# Binding a strand edge on a Streptomyces ATP-binding protein

An exposed β-strand edge offers backbone amides and carbonyls that are already well served by water. A binder has to pair with them in register while fitting its side chains to the greasy and charged groups on either side. Here that edge belongs to an ATP-binding protein from Streptomyces, possibly one domain of it, and the binder is a 63-residue miniprotein.

Target sequence: MPEAVRTARYDATAALSEYRLDPESAFGGTVLLVVSELVANAVRHAADRSPTVDVTLAVGAGQLVVGVADADPRLPDLSPHMMGRGLRTVADLARAYDGALSAEPAVRGSGKVVLARFVIPDGVGPF

Starting binder: MEVRRRNEGDRRIVRAIAPNRAGEPVPTLFVRYKGDPDAADDDDDDDEAIQRIADRVRPVIPR

Structure prediction before any mutation:
């Protein structure tokens, strides 16, 4: 599972390129960092409790959403006092692009999804 | 929903274009990373995960 962080960054880079969002732009680099931080968080906190980590990335309506899911239903405490450094970094980056960090239970199973939402800046891609 | 699925041994990759709640097409990537590449993988839930994230890429009016 430790390779999942590097592999997820690689898969996200390919997806951004396919969506014509430059992975070397400031925004693209931000998204890749967020993917890396969320996957690392999931691997650390769910290591013995989740056999898989799921990454989703969706682009539309001028927005980009990253979701990272695992089978551990315990939601992270997203209060500023309680967040670890990785999640705080994600929350700060999402806010910089008029978005937010959130977490919610999985709809049809056990587990949770941690979500980061961004408004895509003008001129970055056609989206 | 247009969907392409691919297994790469240690991960399952799904590329999709799913409609959001407004009916707009949303390109979506789903990847499942497995701790044990030989473990059984339940393939039935990727469509729901894809649809859930596609539904979030529309303007939300903050109130």
């Amino acid at each position: 599972m430790p390779e999942a962080v590097r592999t997820a960054r690689y898969d996200a880079t390919a997806a951004l390129s396919e969506y014509r969002l430059d992975p070397e732009s400031a925004f693209g680099g931000t998204v890749l960092l967020v993917v890396s931080e969320l996957v690392a968080n999931a691997v650390r906190h769910a290591a013995d409790r989740s056999p898989t980590v799921d990454v989703t990335l969706a682009v539309g309506a001028g927005q980009l959403v990253v979701g990272v899911a695992d089978a551990d239903p315990r939601l992270p405490d997203l209060s500023p006092h309680m967040m670890g450094r990785g999640l705080r970094t994600v929350a700060d980056l999402a806010r910089a692009y008029d978005g937010a960090l959130s977490a919610e239970p999985a709809v049809r199973g056990s587990g949770k999804v941690v979500l980061a939402r961004f408004v895509i800046p003008d001129g970055v891609g056609p989206f | 929903m247009e969907v392409r699925r691919r297994n790469e041994g240690d991960r399952r990759i799904v590329r999709a274009i799913a409609p959001n709640r407004a009916g707009e097409p949303v390109p979506t990537l789903f990847v499942r990373y497995k701790g044990d590449p030989d473990a059984a993988d339940d393939d039935d839930d990727d469509d729901e995960a894809i649809q859930r994230i596609a539904d979030r890429v529309r303007p939300v009016i903050p109130r």

Every structure and binding effect described here is computed rather than measured. At the start, the binder's third strand pairs with the target's backbone from P51 to V59, and its helix lies across the target's sheet near V65, E104 and R108. Each candidate is built on the best design so far, called the baseline, and compared with it.

## The paired strand and the helix beside it

The first candidate is V31A+I53L. Binder V31 makes a backbone hydrogen bond with target V55, and binder I53 rests on target T56 and V65. Predicted binding deteriorates sharply versus the baseline. No reliable pose emerges. Alanine's weaker strand preference or leucine's different branching could be responsible.

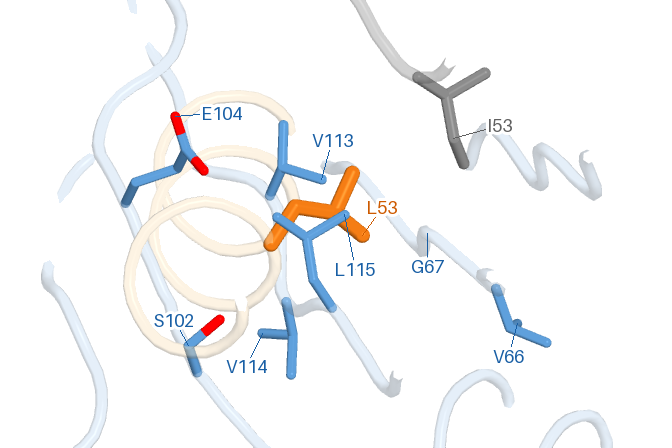
I53L laid onto the earlier pose near target G67, V113 and L115, with the old side chain gray, the new one orange and target residues blue. Only one of the repeated predictions is pictured each time, with dashes for its possible hydrogen bonds; the text goes by what most predictions agree on, which may be fewer bonds.

R32Y+I53T changes binder I53 again, along with R32, which lies against target T52 and forms a salt bridge with D54. Should these replacements be made, recognition is expected to deteriorate severely. The binder again cannot be placed with confidence. Losing a charge pair and putting a hydroxyl on a nonpolar patch are both plausible costs.

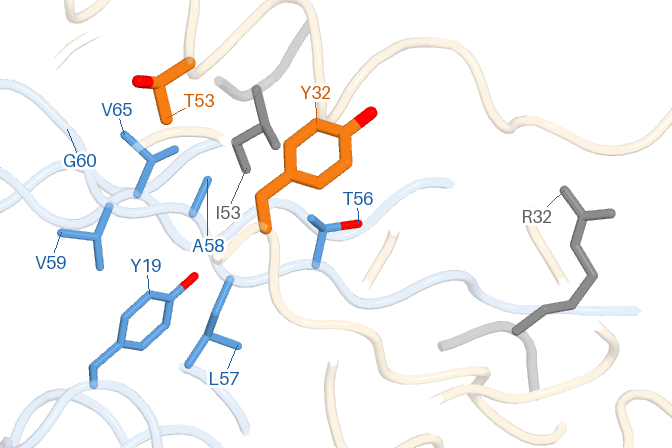
R32Y+I53T, with target T56, A58 and V65 among the residues drawn.

E48V+R52K alters the binder's helix, where E48 pairs with target R108 and R52 touches target V107 and V113. No effect on affinity is expected. The valine reaches target V107, and the lysine keeps V107 while pairing with E104, so one salt bridge may simply compensate for the other.

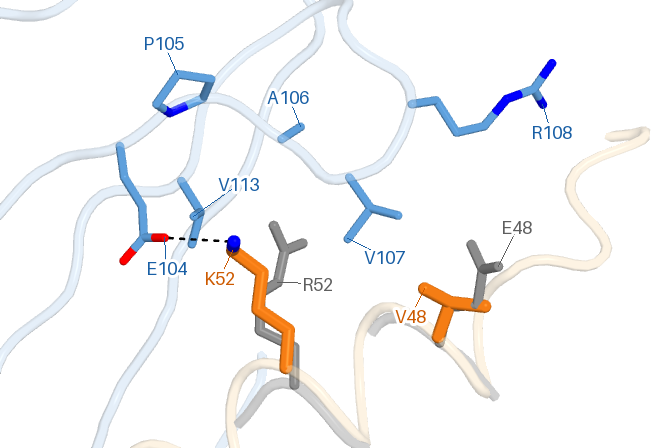
E48V+R52K beside target E104, V107 and R108.

R32Q+V60D removes the binder's salt bridge to target D54 and replaces a loop valine that grazes target R117. This variant should bind about as well as the baseline. The glutamine still lies on target T52 and D54 and hydrogen-bonds to the latter, while the aspartate only brushes Q63. A neutral polar contact appears adequate at binder position 32.

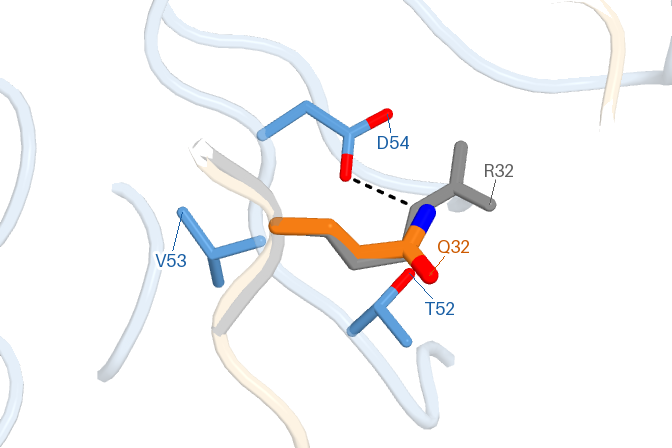
R32Q beside target T52, V53 and D54.

## The helix face and its flanking loops

In A39V+E48A+P59F, binder A39 has no steady contact, E48 pairs with target R108, and P59 skims target A61 and Q63. In the model, these replacements make the binder stickier toward the target. The valine settles on target T52, the alanine meets V107, and the phenylalanine hardly touches Q63. Binder D45 also comes against target R108. Added nonpolar contact may explain the gain, though no single replacement can be credited. All three enter the baseline.

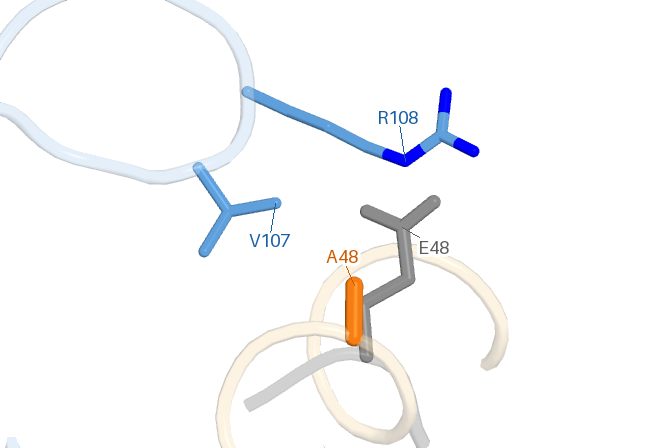
E48A beside target V107 and R108.

T28V+R56S replaces binder T28, which sits on target A58, and R56, which touches target V65 and pairs with E104. Affinity probably rises above the baseline. The valine stays on target A58, while the serine makes only glancing contacts with Q63, V65 and R117. Valine may suit the alanine's methyl group better than threonine does, and binder R52 is now the one pairing with target E104. Both replacements are carried forward.

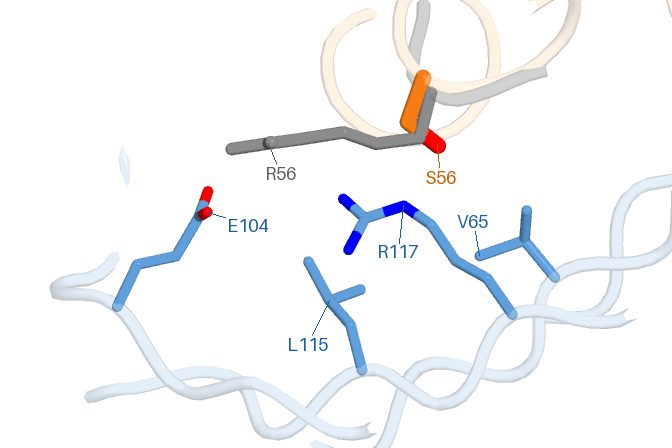
R56S beside target V65, E104, L115 and R117.

V28Y+Y33K changes the binder's valine on target A58 and its Y33, which nestles among target A4, T7, A8 and V55 and hydrogen-bonds to D11. Modelled binding falls far below the baseline. There is no trustworthy pose to inspect. Lysine is probably a poor filler for that largely nonpolar pocket, and a ring at binder position 28 may be too bulky.

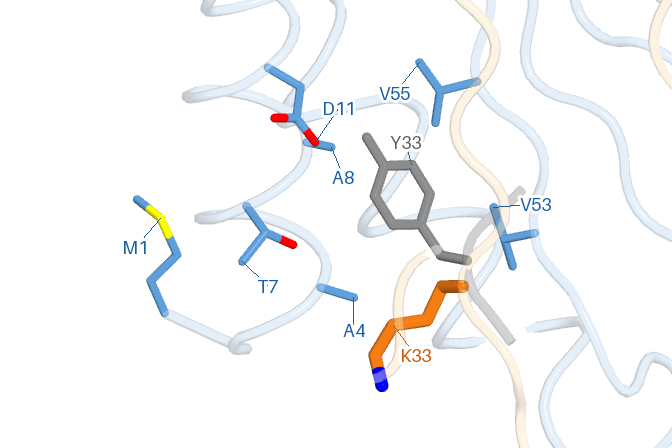
Y33K with target A4, T7, A8, D11 and V55.

L29F+I53V involves binder L29, whose backbone bonds to target Y19 and L57, and I53, now on target T56, V65 and L115. With these replacements, recognition is predicted to deteriorate. The phenylalanine keeps the backbone bonds and adds target D11 and A15, but the valine loses L115. Shortening the isoleucine is the likelier cost, although it is not tested alone.

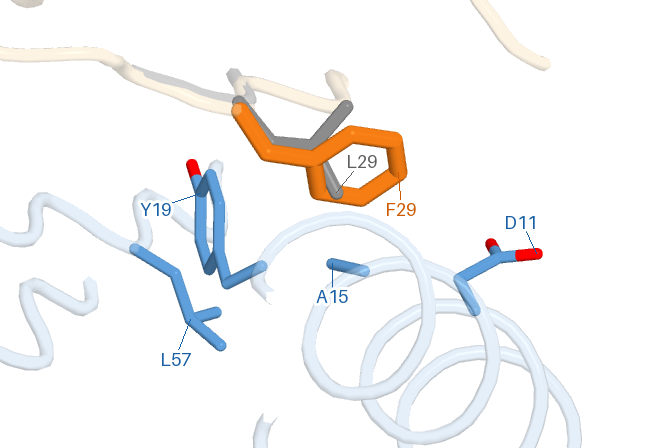
L29F beside target D11, A15, Y19 and L57.

D45E+S56H lengthens binder D45, which pairs with target R108, and enlarges the lightly engaged S56. The expected effect on affinity is negligible. The glutamate nearly loses target R108, whereas the histidine lies on V65 and L115 and hydrogen-bonds to E104. The loss and the gain may cancel.

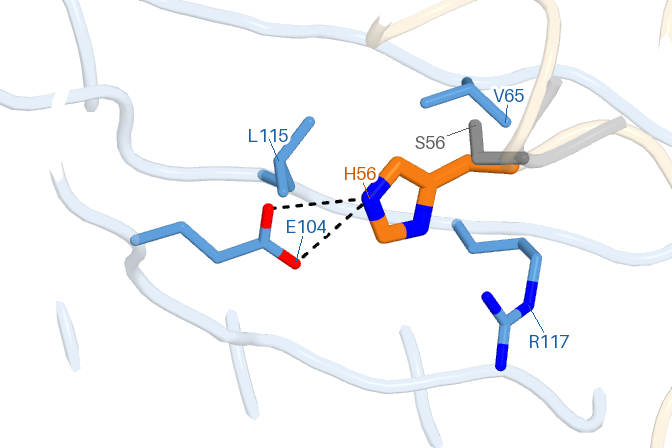
S56H beside target V65, E104, L115 and R117.

V39K+A48V+V57W replaces three small binder residues: V39 on target P51 and T52, A48 on R108, and V57 on G60. This variant should bind much less tightly than the baseline. Neither lysine nor tryptophan finds a steady contact, the new valine only grazes target D54, and binder I53 leaves target V65. Since an earlier candidate tolerates valine at position 48, suspicion falls more on the other two replacements.

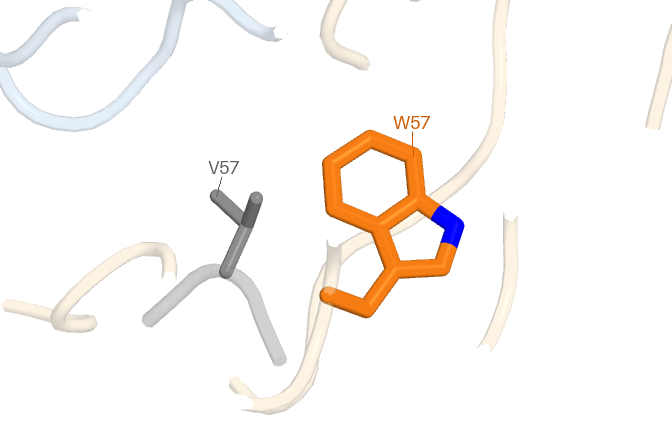
V57W, with the old binder laid onto the new pose and no target residue close enough to draw.

In F30L+D45G+R52I, binder F30 lies on target D54, D45 pairs with R108, and R52 pairs with E104 while touching V107. The combination leaves the modelled binder less sticky. The leucine shifts to target T56, the glycine scarcely meets R108, and the isoleucine retains only V107. Giving up both salt bridges is a likely cost, and glycine may also loosen the helix.

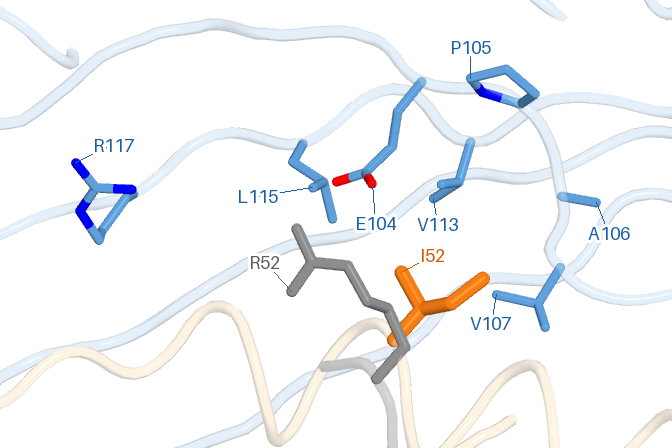
R52I beside target E104, V107 and R117.

## Side chains along the strand edge

V28S+A48S puts hydroxyls where the binder has valine against target A58 and alanine against target R108. Affinity probably sinks far below the baseline. Serine 28 still touches target A58, but serine 48 has no steady partner, the pose shifts, and binder D45 loses target R108. Serine favors strands less than valine and helices less than alanine, so both elements may be less well set for binding.

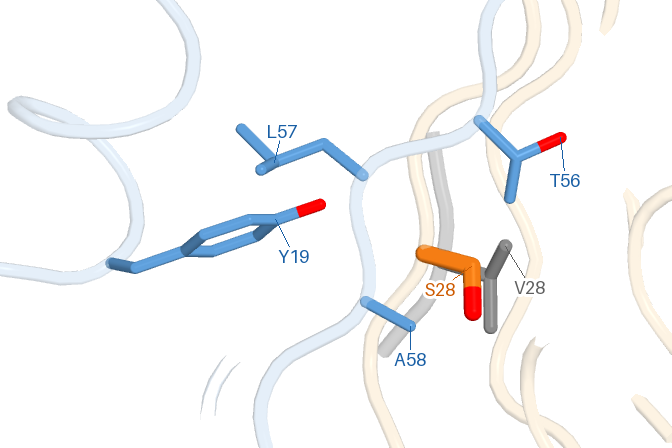
V28S with target Y19, T56, L57 and A58.

Y33M+G35L+I61L changes the binder's pocket tyrosine, the glycine whose backbone bonds to target P51, and an isoleucine that skims target A61 and Q63. Computed binding deteriorates versus the baseline. The methionine keeps target A4, T7 and A8 but lacks the V55 contact and the hydrogen bond to D11. Leucine 35 adds contact with target P51, T52 and V53, while leucine 61 has no steady partner. The tyrosine's ring and hydroxyl may be worth more than the added packing.

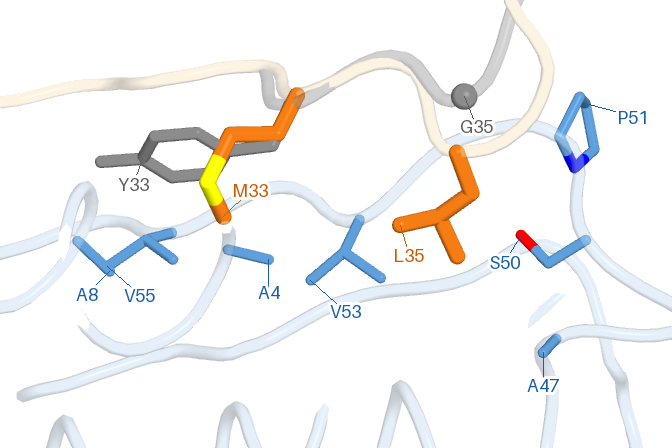
Y33M+G35L near target A4, A8, P51, V53 and V55.

P27L+D55S replaces binder P27, which touches target Y19 and shares a backbone bond with V59, and D55, which has no steady contact. Should this pair be introduced, recognition is expected to improve. The leucine keeps the proline's contacts, and the serine remains unengaged. Elsewhere, binder V26 regains target A58, L29 regains A15, and S56 hydrogen-bonds to R117. Removing proline may let the strand settle better, though the effect could also come from losing the aspartate. Both replacements join the baseline.

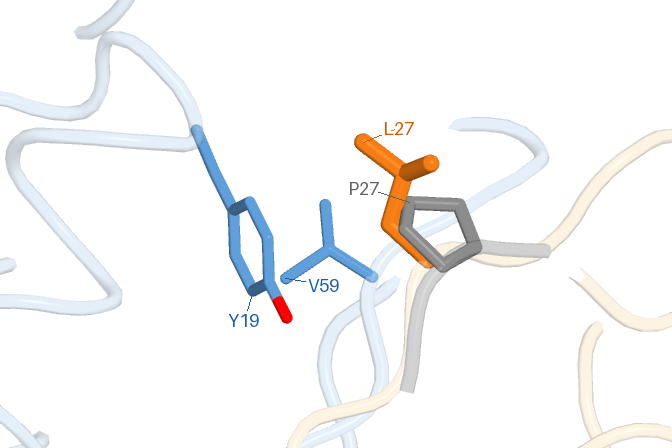
P27L beside target Y19 and V59.

V31L+S56N alters binder V31, backbone-paired with target V55, and S56, which bonds to target R117 through both backbone and side chain. The predicted effect on affinity is detrimental. The leucine reaches target D11, but binder L29 loses target A15, and the asparagine keeps only the backbone bond. Because histidine is tolerated at position 56 in an earlier baseline, the loss of a β-branched strand residue is at least as plausible a cause.

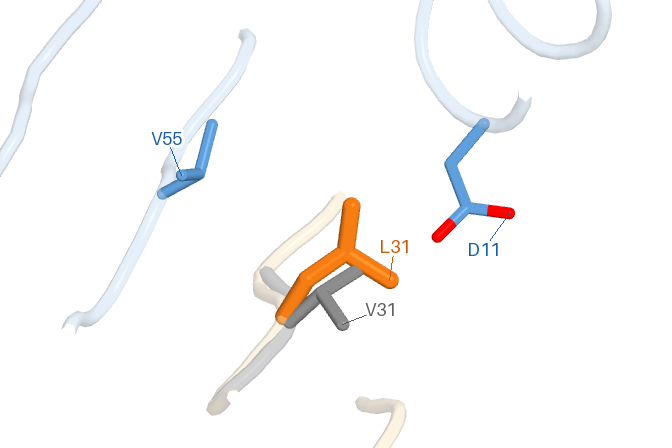
V31L beside target D11 and V55.

R32A+F59W shortens the binder's arginine on target T52 and D54 and enlarges F59, now without a steady contact. This variant should bind less tightly than the baseline. The alanine merely grazes target V53 and D54, and binder V39 loses target T52, although the tryptophan finds A61. Given the earlier tolerance of glutamine, position 32 seems to need reach and a polar tip more than a charge.

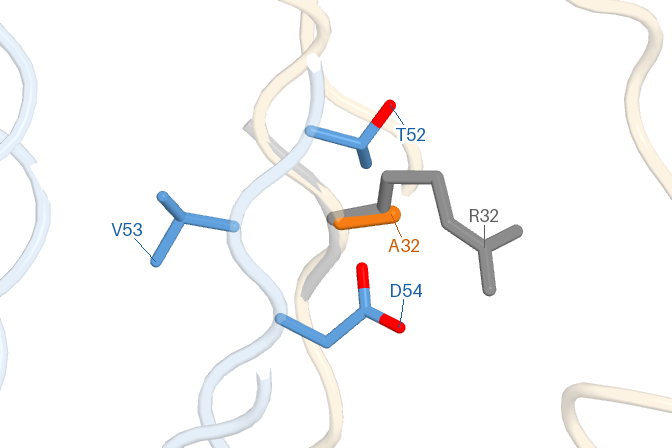
R32A beside target T52, V53 and D54.

In L29F+G35A+A49Q, binder L29 touches target A15 and bonds to Y19 and L57, G35 bonds to P51, and A49 has no steady contact. The modelled binder comes out no more or less sticky. The backbone bonds survive, the phenylalanine adds packing on target D11 and Y19, the alanine touches M1 and P51, and the glutamine bonds to the backbone of V107. Extra contacts need not bring a gain. This tolerance of L29F also points toward I53V as the cost in their earlier pairing.

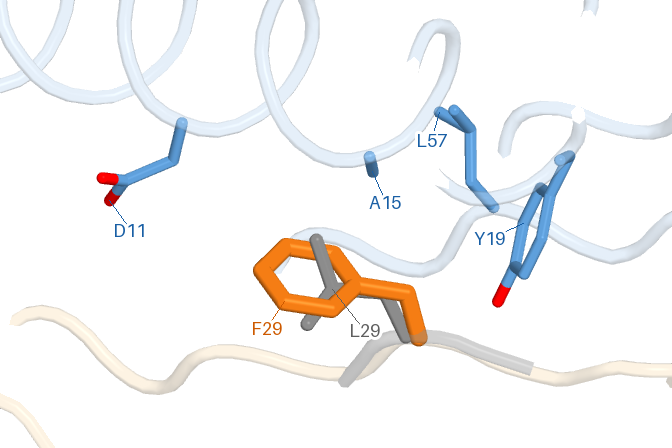
L29F among target D11, A15, Y19 and L57.

P19R+E24Q changes binder P19, which has no steady contact, and E24, which brushes target A61. Affinity probably stays level with the baseline. The arginine finds no partner and the glutamine still only skims target A61, consistent with both positions lying outside the main interface.

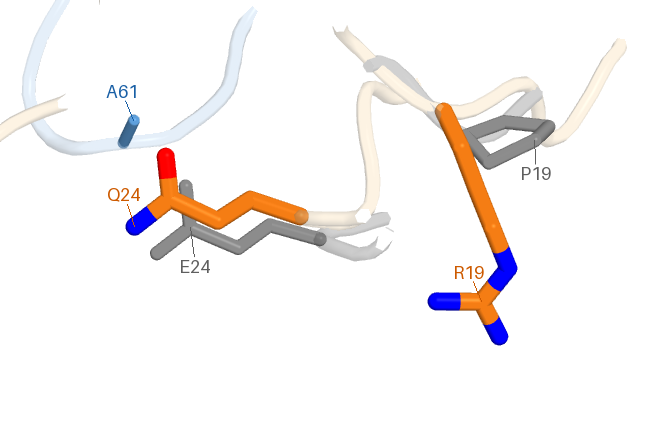
P19R+E24Q, with target A61 drawn.

## The assembled interface

The best design carries P27L+T28V+A39V+E48A+D55S+R56S+P59F. It is predicted to bind far better than the starting binder, and its interface is modelled with confidence.

Final binder: MEVRRRNEGDRRIVRAIAPNRAGEPVLVLFVRYKGDPDVADDDDDDDAAIQRIASSVRFVIPR

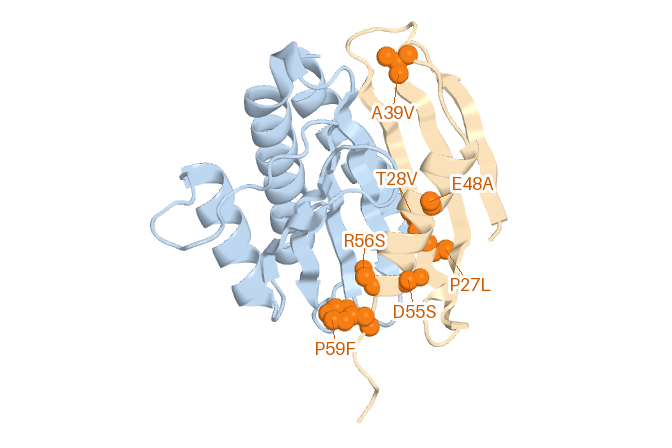
The final complex, with the target pale blue, the binder pale orange and the side chains that differ from the start as orange spheres.

## What this target wants

The predictions favor an intact strand pairing, with binder positions 27, 29, 31, 33 and 35 bonded to the backbone of target V59, L57, V55, V53 and P51. Because the replacements come in groups, the side-chain preferences are inferences. Along the binder's strand they point to leucine at 27, valine at 28 and 31, leucine or phenylalanine at 29, and a long polar residue at 32 for target D54. Tyrosine suits position 33, where it both fills a pocket and bonds to target D11.

On the binder's helix, the models favor isoleucine at 53 over target T56, V65 and L115, a basic residue at 52 for target E104, and a small nonpolar residue at 48. Position 56 accepts serine or histidine, and compact valines suit loop positions 39 and 57.

The predictions weigh against changing I53 or Y33, placing serine or a large ring at 28, putting lysine at 39 or tryptophan at 57, and stripping both of the helix's salt bridges together. They favor close-fitting side chains around the paired backbone over bulk added merely to touch more of the target.